# Side-chain substitutions in a minibinder against a bacterial AAA family ATPase

The target is a bacterial AAA family ATPase, shown here by a sequence that may cover only one domain: MGNIEIAMSRKSVDLKKSTIFIAGVYGTGKSTMCSALSKMLHIPAFSAGDLISSINGEKYGANKTVTDKDGNQALLVERVQQLFKKYERIILAGHFCIFNANAGIEILPESVYHALSISQIILLETNSQTIISNLRRRDGMAYSLKSISKLIEKEREQSERISEQLNCPLSIYQMTFTDQDVQQIALLISQGEKI

The starting minibinder has the sequence: SEEEIVDRLFRKVIEALRRSGAKKALVVIVLRTPKGHTIVFPLEIDMSRFDAEELRDFLRSVARDILRYGPATEESMRITARAIQ

All structures and binding effects described here are computed predictions, and none is an experimental finding.

1. With K35G, predicted binding deteriorates relative to the starting design, which serves as the template (the best design so far). Lys35 lies in a binder loop and only grazes Glu160 and Glu164 on a target helix, while glycine makes no lasting contact. The lysine may offer useful positive charge near this acidic patch, and glycine may also loosen the loop. The template keeps Lys35.

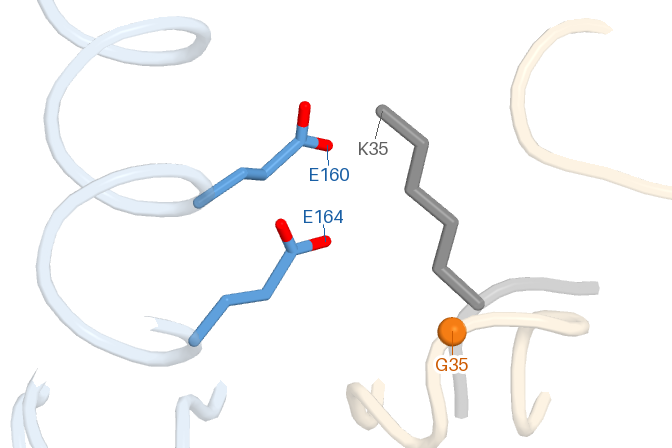
The K35G site with target Glu160 and Glu164, showing the old side chain in gray, the new residue in orange and the target's residues in blue. In every panel, a dashed line is a polar contact in that particular model; the text follows the consensus of the predictions, so the two can differ.

2. With P42I in place, the binder is expected to bind much worse. Pro42, in the binder's second strand, rests against target Tyr173, Gln174 and Thr176, where a target strand gives way to a loop. With isoleucine, no reliable bound arrangement emerges, so there are no new contacts to compare. Proline's compact ring and constrained backbone probably fit this spot in a way that a branched chain cannot. The substitution is dropped.

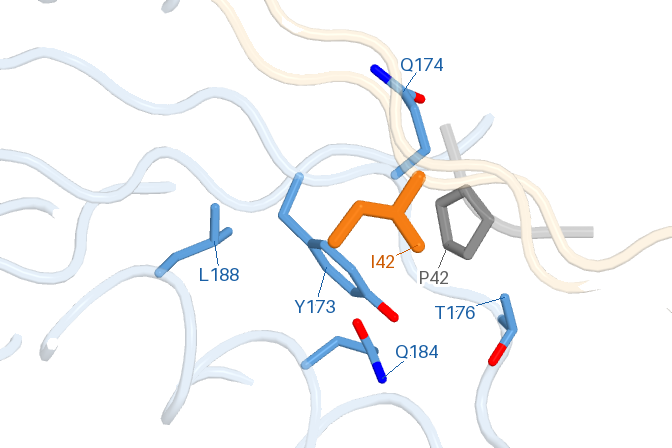
The P42I site with target Tyr173, Gln174, Thr176, Gln184 and Leu188.

3. The R82F substitution seems to do little to predicted binding. Arg82, in the binder's third strand, forms a hydrogen bond with Gln180 on a target helix. Phenylalanine cannot make that bond and merely brushes target Gln184, while elsewhere binder Tyr69 comes to lie against target Arg156. Either the hydrogen bond matters little in this template or the new contacts offset its loss. Arg82 stays.

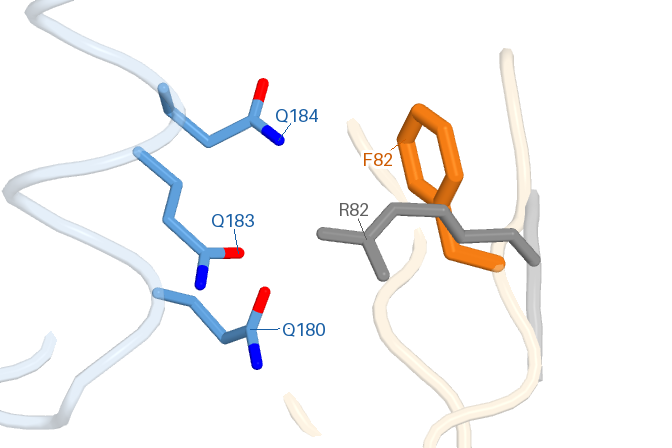
The R82F site with target Gln180, Gln183 and Gln184.

4. The E15A variant is predicted to bind the target better. Position 15 is in the binder's first helix, and neither glutamate nor alanine has a persistent contact with the target. Binder Tyr69 again settles against target Arg156, but that brought no net gain in design 3, so the contacts do not readily explain the result. Alanine favors helices and removes a negative charge, either of which could help indirectly. The E15A design becomes the template.

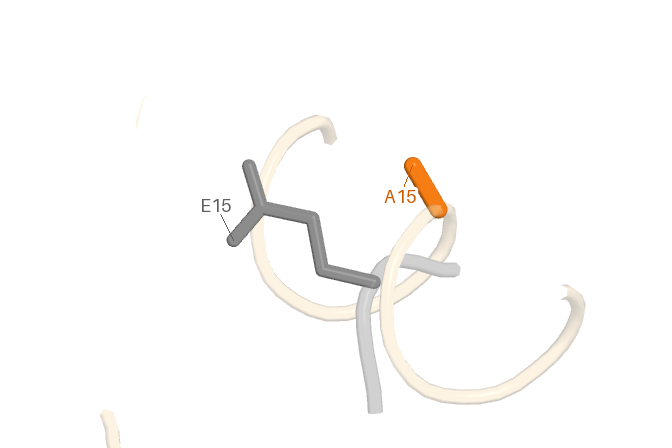
The E15A site, with the previous binder superimposed on the new pose and no target residue near enough to draw.

5. The modelled interaction between the target and the R82L variant suffers. Binder Arg82 gives up its hydrogen bond to target Gln180, and the shorter, nonpolar leucine finds no stable contact in exchange. Unlike phenylalanine, it does not even graze the target and brings no new contact elsewhere, which may account for the different outcome, although the template also differs. The template remains the E15A design.

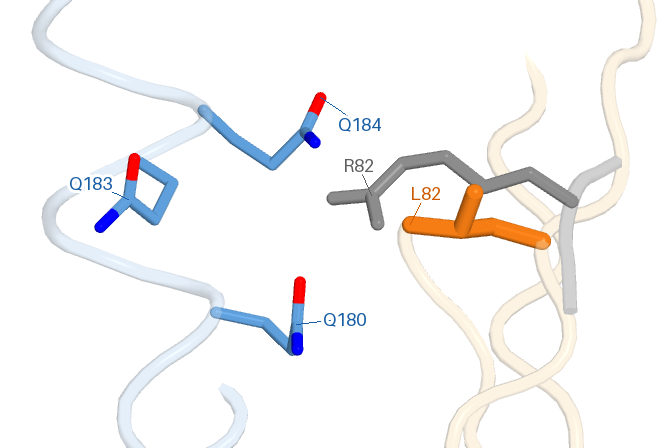
The R82L site with target Gln180, Gln183 and Gln184.

6. For L43I, predicted binding improves greatly. Position 43 is in the binder's second strand, yet neither side chain is in sustained contact with the target. The differences appear elsewhere: binder Lys35 packs against target Glu164, and binder Asp65 forms a salt bridge with target Arg156. Binder Tyr69 no longer packs on that arginine, and binder Arg68 comes close to it despite their like charges. Isoleucine branches at its β-carbon and favors strands, so it plausibly steadies this strand or shifts the packing behind it, presenting neighboring parts of the binder more favorably. The new template carries E15A/L43I.

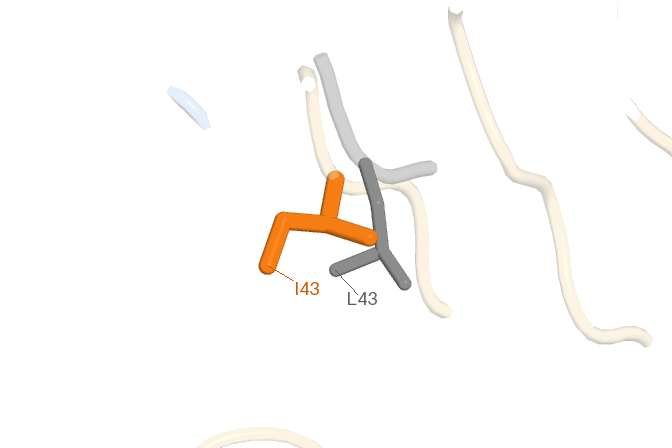
The L43I site, with no target residue close enough to be shown.

7. With R68N in place, the binder is expected to bind far worse. Arg68, in the binder's second helix, sits near target Arg156, and the neutral asparagine removes this apparent repulsion without making a steady contact of its own. However, the salt bridge from binder Asp65 to Arg156 disappears, and binder Lys35 and His37 both lose their packing against target Glu164. Binder Tyr69 now packs on Arg156 and binder Arg82 gains a hydrogen bond to target Gln183, while binder Glu44 approaches the similarly charged target Asp179. Arg68 thus appears to support the wider arrangement of the interface, and it is retained.

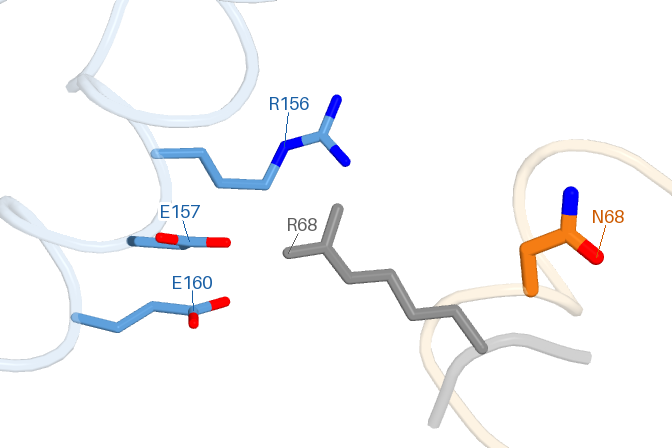
The R68N site with target Arg156, Glu157 and Glu160.

8. The I84A substitution seems to leave predicted binding about where it was. Ile84, in the loop at the binder's C-terminus, has only a glancing contact with target Gln180 in this template, as does alanine. The hydrogen bond from binder Glu44 to target Thr178 is lost without evident cost. Neither that bond nor bulk at position 84 appears essential, and the template is unchanged.

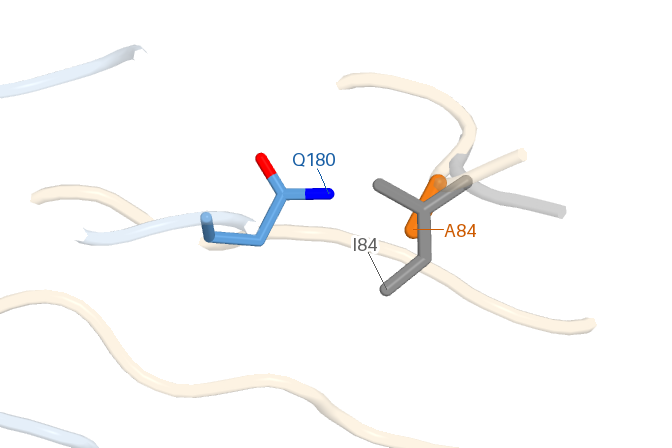
The I84A site with target Gln180.

9. The R68L variant is predicted to bind the target much worse. Leucine ends the like-charge approach of binder Arg68 to target Arg156 and makes no lasting target contact itself. As with asparagine, the binder loses Asp65's salt bridge to Arg156 and Lys35's packing on target Glu164. Binder Tyr69 packs on Arg156 and gives up a hydrogen bond to target Glu160. Since polar and nonpolar replacements fare alike, the length or charge of arginine probably matters, perhaps because the same target helix also carries Glu157 and Glu160. Arg68 stays.

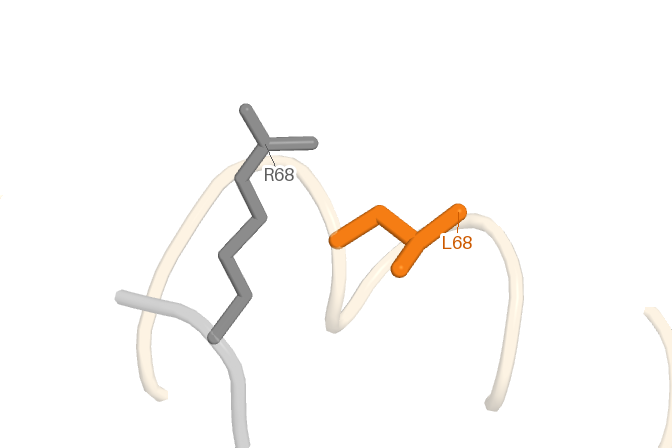
The R68L site, with the previous binder overlaid on the new pose and no target residue within drawing range.

10. The computed interaction between the target and the V40P variant suffers severely. Val40, in the binder's second strand, makes backbone hydrogen bonds with target Ile172 and Gln174, and its side chain packs against target Tyr173 and Leu188. The proline variant cannot be placed on the target with confidence. Proline lacks an amide hydrogen and distorts a regular strand, so it most likely breaks the pairing between the binder and target strands. The template keeps Val40.

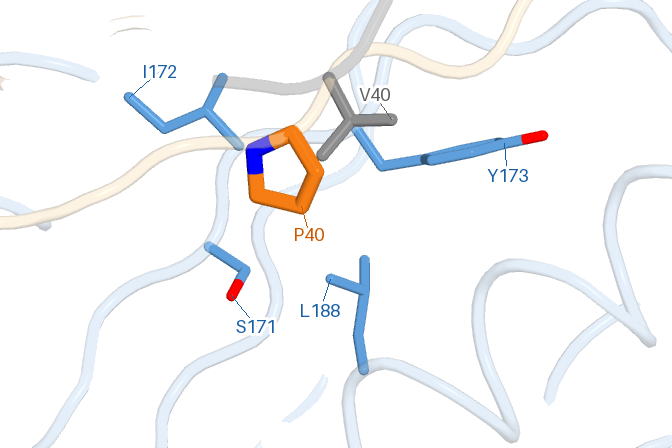
The V40P variant superimposed on the template's pose, with target Ser171, Ile172, Tyr173 and Leu188.

11. For T38F, predicted binding deteriorates sharply. Thr38, in the same binder strand, pairs through its backbone with target Leu170 and Ile172. Phenylalanine preserves those hydrogen bonds, so the contacts alone do not explain the loss. Threonine is small, polar and well suited to strands, and a large aromatic ring may be hard to accommodate so near the target's backbone. The substitution is not carried forward.

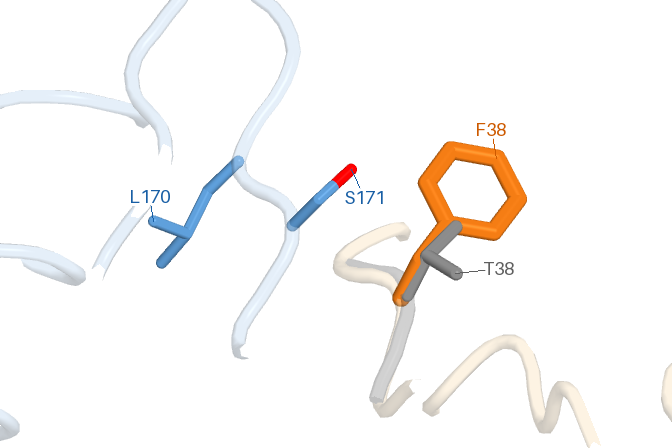
The T38F site with target Leu170 and Ser171.

12. With H37K in place, the binder is expected to bind much less well. His37, near the start of the binder's second strand, packs against target Glu160, Glu164 and Leu170. Lysine might seem a natural partner for the glutamates, yet the variant has no dependable bound pose. The site also includes the nonpolar Leu170, and a long, flexible, charged chain may fill it less well than a compact ring. His37 remains.

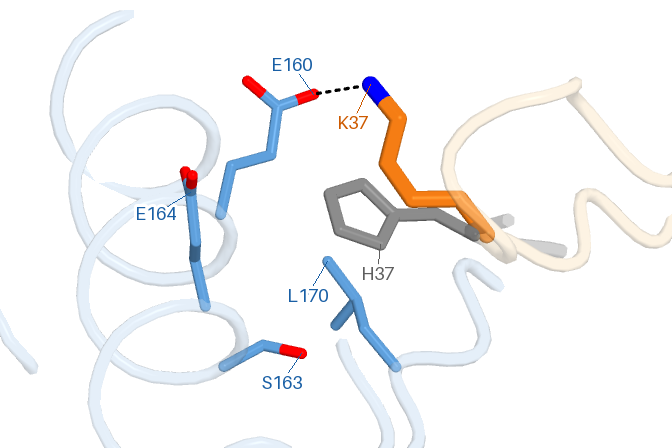
The H37K site with target Glu160, Ser163, Glu164 and Leu170.

13. The R82I substitution seems to hurt predicted binding a great deal. Binder Arg82's hydrogen bond to target Gln180 is replaced by a faint contact with target Gln184. The binder also loses Glu44's packing on Gln180, Lys35's packing on target Glu164 and Asp65's salt bridge to target Arg156. Binder Tyr69 now packs on Arg156 and forms hydrogen bonds with target Glu125 and Gln174. These distant changes suggest a shift that undoes the contacts gained with L43I. Phenylalanine was tolerated here in an earlier template, so the lost hydrogen bond may be only part of the cause. The template keeps Arg82.

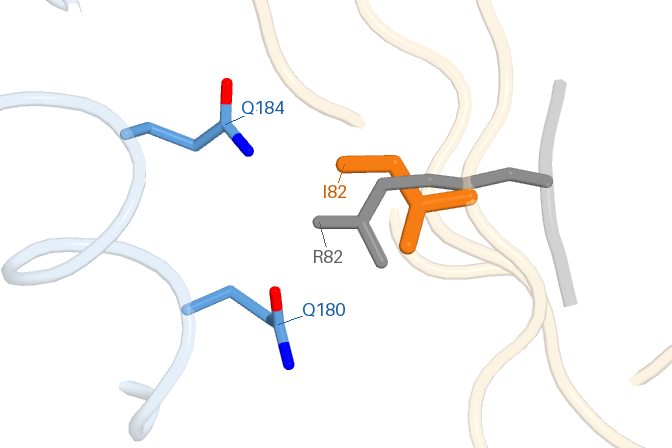
The R82I site with target Gln180 and Gln184.

14. The I84L variant is predicted to bind the target about the same. Like isoleucine, leucine at this position in the binder's tail just skims target Gln180, and binder Glu44 loses its packing against that glutamine without a clear penalty. Together with I84A, this suggests a peripheral position that is indifferent to modest differences in size and shape. Ile84 is kept.

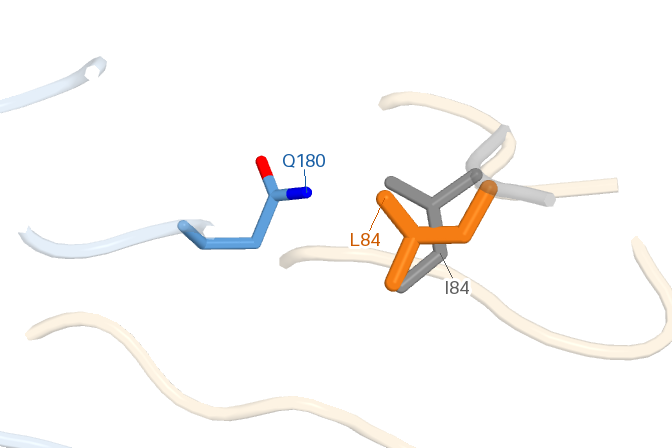
The I84L site with target Gln180.

15. The modelled interaction between the target and the H37V variant is essentially unaffected. Valine gives up binder His37's contacts with target Glu160 and Glu164, keeps the one with Leu170 and adds packing against Ile172. Binder Lys35 also stops packing on Glu164. Nonpolar contact with the target strand appears to make up for these losses. Seen beside H37K, the result suggests that compact packing matters more here than a positive charge. The template keeps His37.

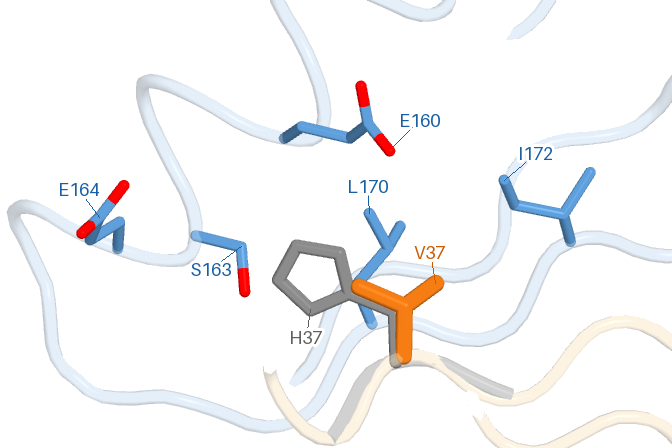
The H37V site with target Glu160, Ser163, Glu164, Leu170 and Ile172.

16. For P42H, predicted binding deteriorates. Histidine retains binder Pro42's packing on target Tyr173 and Thr176, exchanges Gln174 for Gln180, and adds a hydrogen bond to Tyr173. Elsewhere the binder loses Leu26's packing on target Gln184, His37's packing on target Glu164 and Glu44's hydrogen bond to target Thr178. The larger ring probably unsettles the surrounding fit by more than its new bond repays. As with P42I, the template keeps proline.

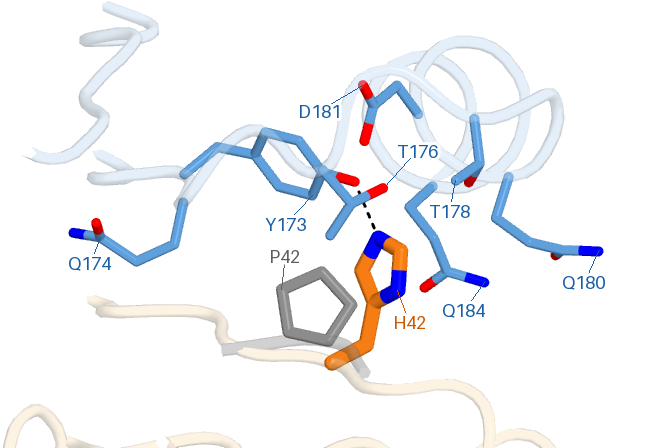
The P42H site with target Tyr173, Gln174, Thr176, Thr178, Gln180, Asp181 and Gln184.

The best design overall is E15A/L43I, which has a confidently modelled interface and is predicted to bind far better than the starting design. Its sequence is: SEEEIVDRLFRKVIAALRRSGAKKALVVIVLRTPKGHTIVFPIEIDMSRFDAEELRDFLRSVARDILRYGPATEESMRITARAIQ

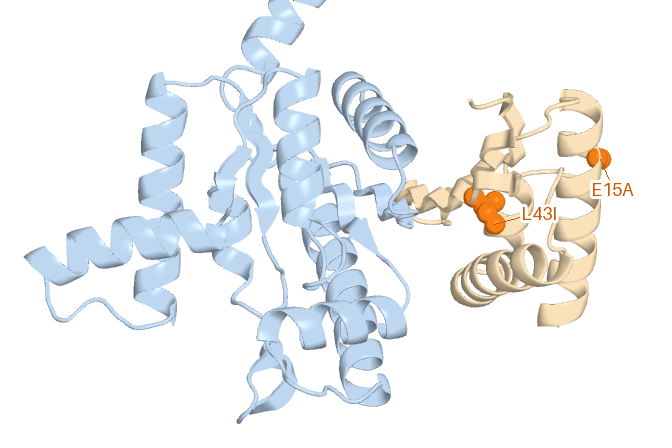
The final complex, with the target in pale blue, the binder in pale orange and the side chains changed by E15A/L43I as orange spheres.

Against this target, the predictions favor a binder strand that pairs with the target strand running from Leu170 to Gln174. Binder Thr38 and Val40 supply the backbone hydrogen bonds, and Ile39 and Phe41 pack on target Ile172 and Gln174. The preferred side chains are compact: histidine or valine at 37 against target Leu170, threonine at 38, valine at 40 against target Tyr173 and Leu188, and proline at 42 beside Tyr173. Isoleucine at 43 and alanine at 15 are favored although neither has a steady target contact.

On one flank, the predictions favor charged and polar partners for the target helix. Binder Lys35 forms a salt bridge with Glu164, Asp65 forms one with Arg156, and Tyr69 hydrogen-bonds to Arg156 and Glu160. Arg68 is worth keeping despite its like-charged neighbor. On the other flank, binder Leu26, Glu44 and Arg82 all meet target Gln180, with arginine the safest choice at 82, while position 84 tolerates alanine or leucine.

The substitutions to avoid, by the same predictions, are glycine at 35, lysine at 37, phenylalanine at 38, proline at 40, isoleucine or histidine at 42, asparagine or leucine at 68, and leucine or isoleucine at 82.